Scientist: A tryptophan sits in a loop at this site, close to a tyrosine and an exposed strand. The target is an NTPase from Vagococcus: MKFFLEGPKLIGKSTLIREQLLMTDYRVGGFYVQRLLSENDQVMGFQLRSAESLLLKTSSYEWTEEACFLRRVNGQMVPDLKVFENVGRHLLEQAVNQSFDVILLDEIGGLELQVPDFYRPLLQLLNSSQKIIGVYKSFENYQQLARRQRVKVTAQRREIERLIHGSCLTVDDHLDRTTAKVSDYLNGSI

The starting minibinder has 65 residues: MTEEQKEKEAEFFRMAEYARENDDPELMEELKRQIKAFNEKYKDAPDKPYIVFDSLTKQVLRVVN

The two are predicted to dock like this:
Amino acid sequence: MKFFLEGPKLIGKSTLIREQLLMTDYRVGGFYVQRLLSENDQVMGFQLRSAESLLLKTSSYEWTEEACFLRRVNGQMVPDLKVFENVGRHLLEQAVNQSFDVILLDEIGGLELQVPDFYRPLLQLLNSSQKIIGVYKSFENYQQLARRQRVKVTAQRREIERLIHGSCLTVDDHLDRTTAKVSDYLNGSI
Amino acid sequence: MTEEQKEKEAEFFRMAEYARENDDPELMEELKRQIKAFNEKYKDAPDKPYIVFDSLTKQVLRVVN
Repeated sequence: MKFFLEGPKLIGKSTLIREQLLMTDYRVGGFYVQRLLSENDQVMGFQLRSAESLLLKTSSYEWTEEACFLRRVNGQMVPDLKVFENVGRHLLEQAVNQSFDVILLDEIGGLELQVPDFYRPLLQLLNSSQKIIGVYKSFENYQQLARRQRVKVTAQRREIERLIHGSCLTVDDHLDRTTAKVSDYLNGSI
Repeated sequence: MTEEQKEKEAEFFRMAEYARENDDPELMEELKRQIKAFNEKYKDAPDKPYIVFDSLTKQVLRVVN
């Protein structure tokens, strides 16, 4: 079973999922994204993290430059796709090969789909019997990414959308309804 | 964060700026050591202050969950 949120940036999709996962005693596999901020709270980069680290109180203290897949350099976000070949691939292989209660995929549908060594195990995971919750990059957010980064993953996005069809909720400003649906999914009610 | 943690964080940002402006690799290595000690010292703090140094951009950054 799969359940994905999509919607505008900064509407709180990832926070909502994380808060609901923290109310469970689930062993969580997969990944999430952490922001890296300047002193003035400007977004300077993004790193990929194991979902297990999200739920462990000490897990956020380690920095590995190998997990930073976007860096702001001279005002521009510069990707490092090797992160998906290495860290990302490893996390997806663990999700396929180990027994987790739920797999977190936060966020998919962008830069990572350019990397066959990430994309293939992602498809394998999405075709599995694993319980999956995540965030899927909306078409609107993909268009912005595609223009800025000259990214073309339309075919890959189409295949993912085929696999998650009927399992992707567009989030609006009624977060209470979204929270209830996430909670119901995690509890097995839907 | 406590006031002590905030003051140390501000010091790290200042050290990084100075090291970049002066191209001072020894100060950058010292900064990395101090950041590591800071994160270890406060690893169990309720606010979980977590600071990193990015060697490619030579910047101090805050990690946000």

How do they meet?

Colleague: The structures and every predicted effect on binding are computational, not measured in an experiment. In the model, the binder's first strand lies along the target's Tyr61 and that tryptophan, Trp63. Its second strand pairs with target Arg35 and Leu37 through backbone hydrogen bonds.

Scientist: What do D54Q, Q59V and R62Q do in round one?

Colleague: They rank far lower than the start, with no reliable pose. Binder Asp54 and Arg62, one on each strand, normally form salt bridges with target Arg71 and Asp41, while Gln59 only grazes Met44. Neutral glutamines cannot keep those bridges, a plausible cause.

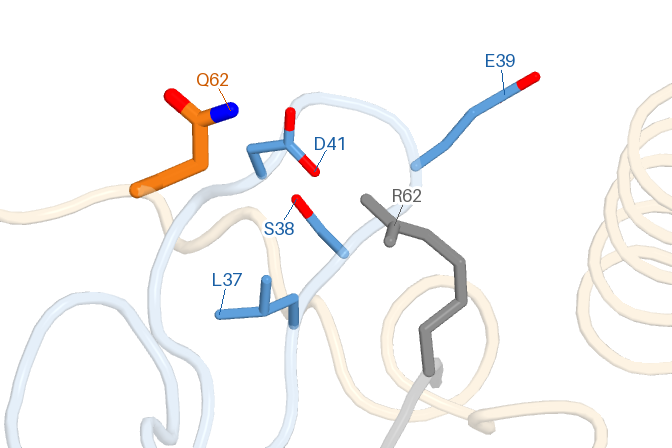
R62Q overlaid on the earlier pose near target Leu37 and Asp41, with the old side chain gray, the new one orange and target residues blue. Here and below, any dashes link polar atoms that lie close in one sampled model; the description keeps to bonds found in a majority of the models.

Scientist: And K43L, S55H and V64Y?

Colleague: That variant is predicted to bind worse. In the binder's loops, Leu43 still touches target Tyr61, but His55 keeps only the backbone hydrogen bond to Glu65, losing serine's additional one. Tyr64 drops the strand pairing with target Arg35. Binder Thr57 gains contact with Arg71, apparently too little to compensate.

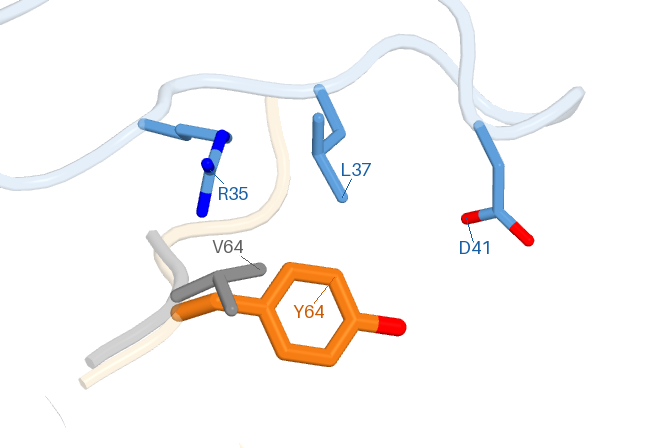
V64Y beside target Arg35, Leu37 and Asp41.

Scientist: How about F13S with N39M?

Colleague: It ranks much lower, and its placement is uncertain. Phe13, on the binder's first helix, rests against target Ser38 and Glu39, whereas Asn39, on the second, just brushes Tyr61. Trading the ring for a small serine may remove useful packing.

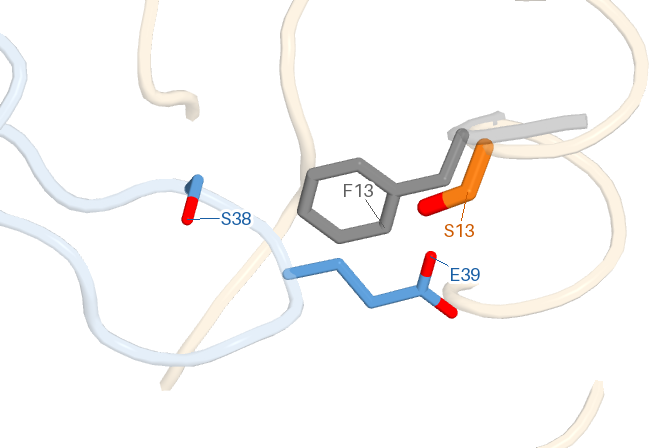
F13S overlaid on the earlier pose, near target Ser38 and Glu39.

Scientist: Next, Y50L and S55E?

Colleague: The pair is expected to hurt. Leu50, on the first strand, keeps contact with target Tyr61. Glu55 loses the hydrogen bonds to target Glu65, perhaps because the acids repel. Binder Phe53 also loses its backbone bond to Trp63.

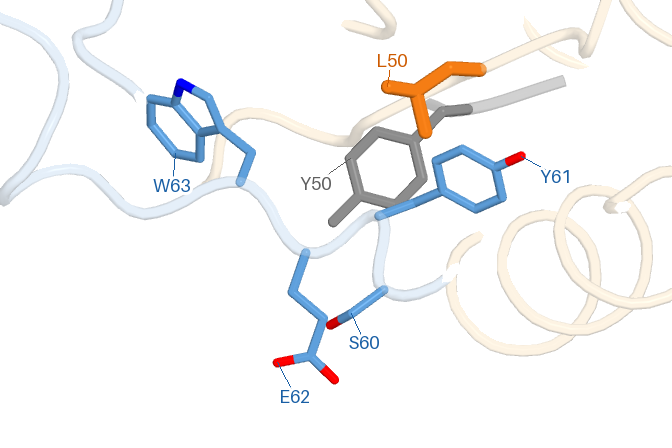
Y50L near target Tyr61 and Trp63.

Scientist: What about F13Y and Y50V?

Colleague: This design is predicted to bind better and becomes the baseline, the best so far. Binder Tyr13 keeps a ring against target Glu39, though it no longer packs against Ser38, and Val50 still meets Tyr61. Position 50 evidently needs no ring, but these contacts don't explain the gain.

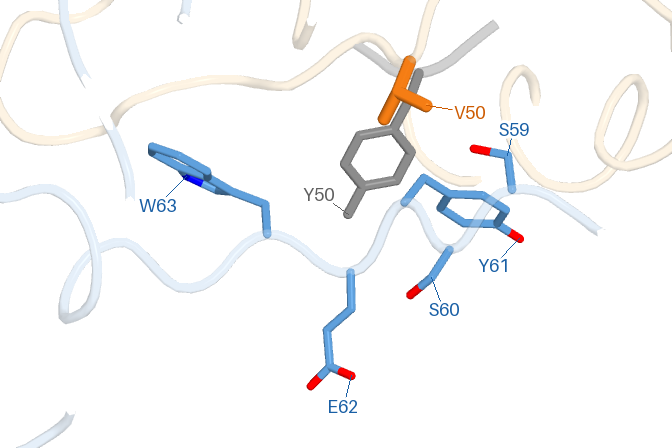
Y50V near target Tyr61 and Trp63.

Scientist: On that baseline, S55P and L61Y?

Colleague: Together they rank lower. Binder Tyr61, on the second strand, adds target Leu37 to leucine's contacts with Leu36 and Met44. But proline has neither a backbone NH nor a hydroxyl, and position 55 stops hydrogen bonding to Glu65. Phe53's bond to Trp63 goes too.

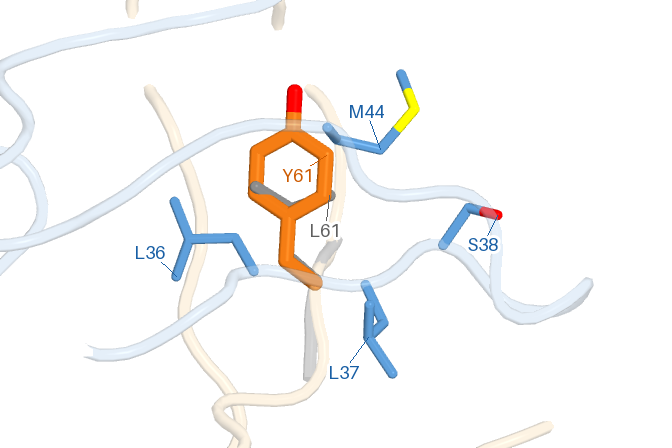
L61Y among target Leu36, Leu37 and Met44.

Scientist: And S55P paired with R14E?

Colleague: Predicted binding is far worse. Here Pro55 has no lasting contact with the target, and Phe53 again loses its bond. Position 14, on the first helix, has no lasting contact before or after, so any part it plays is probably indirect.

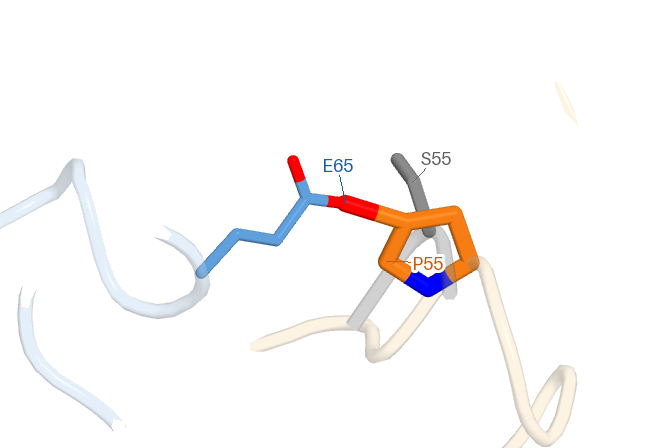
S55P beside target Glu65.

Scientist: How do V52Y and V64I fare?

Colleague: They are expected to hurt considerably. Binder Val52 packs against Trp63, and tyrosine reaches further, to target Leu36, Thr64 and Glu65. Yet binder Phe53 loses its bond to Trp63, Asp54 its packing there, and Ile64 the pairing with Arg35. The added bulk may push the strands out of position.

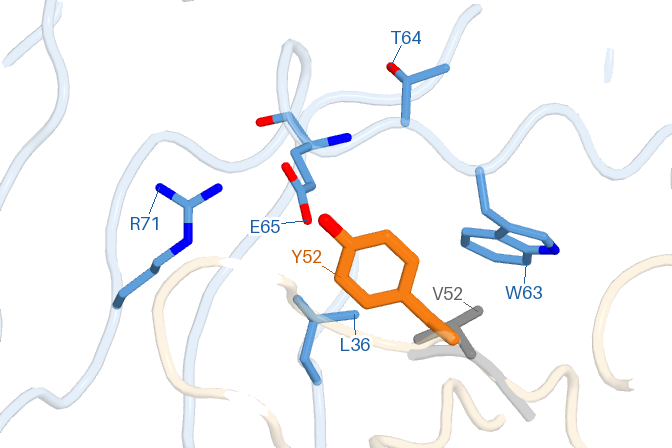
V52Y among target Leu36, Trp63, Thr64 and Glu65.

Scientist: What happens with F53A and R62Q?

Colleague: The variant ranks far lower and has no dependable pose. Glutamine again gives up binder Arg62's salt bridge with Asp41. Phe53 bonds to Trp63 through its backbone, which alanine could also do, so its ring may instead support the binder's fold.

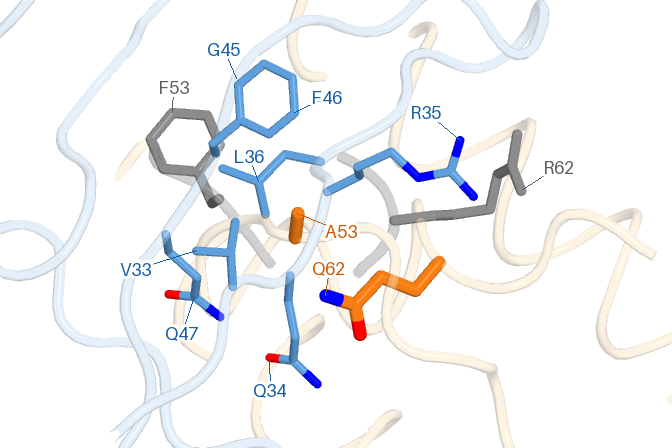
R62Q and F53A overlaid on the earlier pose, with target Gln34, Arg35 and Leu36.

Scientist: Then V50E and L56K?

Colleague: They are expected to help, and both carry forward. Glu50 keeps the contact with target Tyr61 and adds a salt bridge to Arg49. Lys56, in the loop between the strands, still packs against Arg71 despite their like charges, and pairs with Asp80. Binder Lys36 also gains a bridge to Glu62. These charge pairs plausibly outweigh Asp54's lost packing on Trp63.

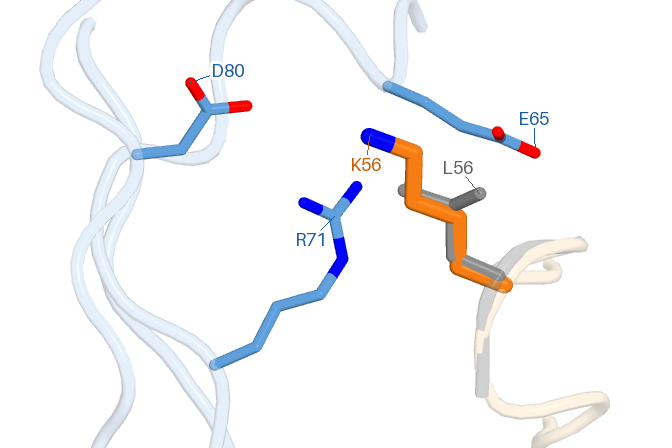
L56K near target Glu65, Arg71 and Asp80.

Scientist: What of L61I and V64N?

Colleague: This pair is predicted to bind much worse, with no trustworthy pose. Binder Leu61 lies against target Leu36, Leu37 and Met44, and Val64 against Leu37. Isoleucine branches closer to the backbone, and asparagine is polar and less suited to strands, so either could disturb this hydrophobic patch.

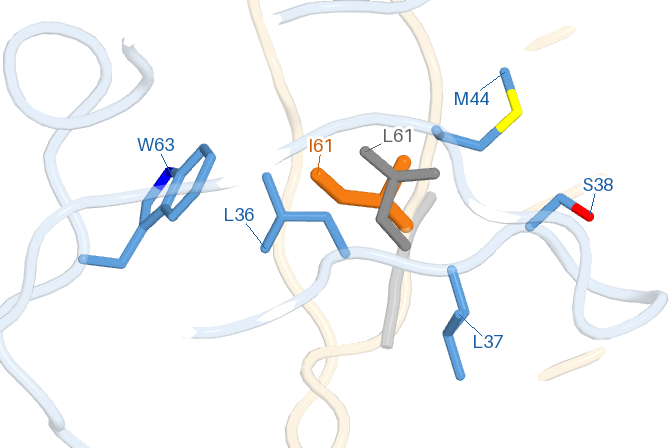
L61I near target Leu36, Leu37 and Met44.

Scientist: And E50K with K56E?

Colleague: With those charges swapped, the design ranks lower. Both residues keep their packing, but the salt bridges to target Arg49 and Asp80 vanish, as does binder Lys36's bridge to Glu62. Glu56 forms no bridge with neighboring Arg71. This supports the idea that the earlier charges suit the surface.

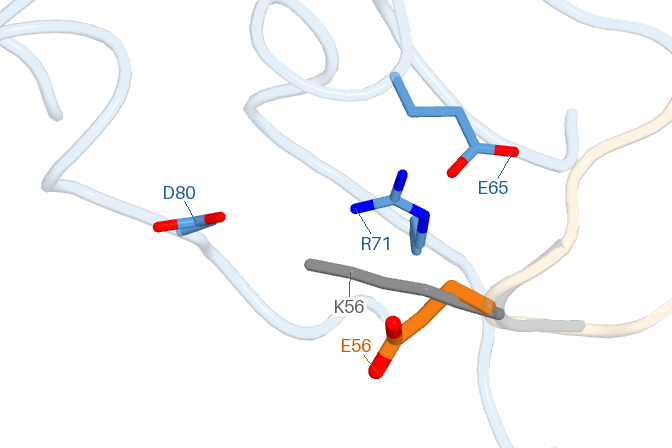
K56E near target Glu65, Arg71 and Asp80.

Scientist: How does the round with F53V and N65H go?

Colleague: It ranks far lower, without a reliable placement. The binder's terminal Asn65 touches target Arg18 and hydrogen bonds to Gln34, which histidine may not reproduce. Position 53 again loses its ring, but the two effects can't be separated.

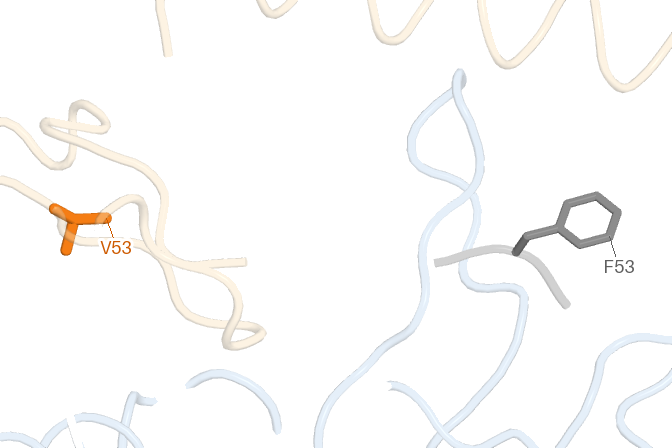
F53V overlaid on the earlier pose, with no target residue close enough to draw.

Scientist: What about E9I, Y18E and I51M?

Colleague: These are predicted to improve binding, giving a new baseline. Positions 9 and 18 lie on the first helix and 51 on the first strand, and none touches the target consistently, before or after. An effect on the binder's own fold is possible, but contacts offer no explanation.

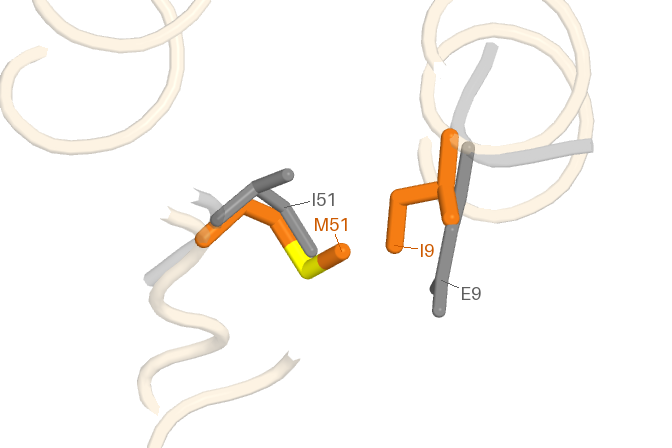
E9I and I51M, with no target residue close enough to draw.

Scientist: And Y13W, E50M and N65F?

Colleague: They are expected to hurt badly. Binder Trp13 still meets Glu39, but Met50 trades the Arg49 salt bridge for packing on Tyr61. Phe65 lies against target Gln34 and Leu54, losing the hydrogen bonds to Gln34 and Arg35. Nonpolar contact seems a poor substitute here.

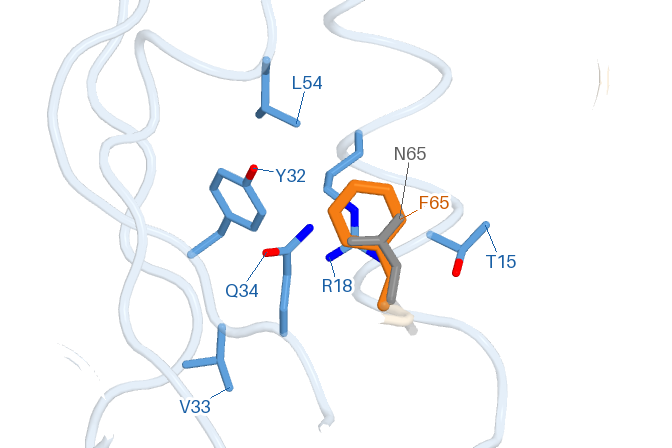
N65F near target Arg18, Gln34 and Leu54.

Scientist: Which design is best overall?

Colleague: The one carrying E9I, F13Y, Y18E, Y50E, I51M and L56K. It ranks far higher than the start, and its interface is predicted with confidence: MTEEQKEKIAEFYRMAEEARENDDPELMEELKRQIKAFNEKYKDAPDKPEMVFDSKTKQVLRVVN

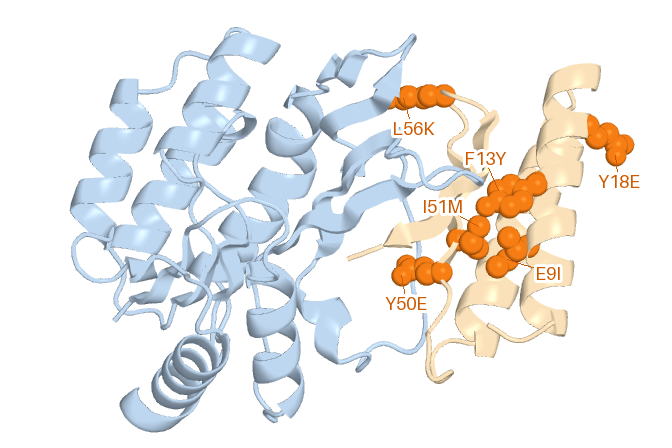
The final complex, with the target pale blue, the binder pale orange and side chains changed from the start as orange spheres.

Scientist: So what does this target want?

Colleague: Mutations came in groups, so individual preferences are inferred. The predictions favor a strand paired with target Arg35 and Leu37, with binder Leu61, Val63 and Val64 supplying hydrophobic packing and Asn65 hydrogen bonding at its end. They favor compact Val52 against Trp63, Ser55 bonding to Glu65, tyrosine at 13 and phenylalanine at 53.

Around these, they favor matched charges: binder Glu50 and Asp54 for target Arg49 and Arg71, and binder Lys36, Lys56 and Arg62 for target Glu62, Asp80 and Asp41. They disfavor removing or reversing those charges, replacing Ser55 or Val64, and adding bulk at the expense of backbone hydrogen bonds.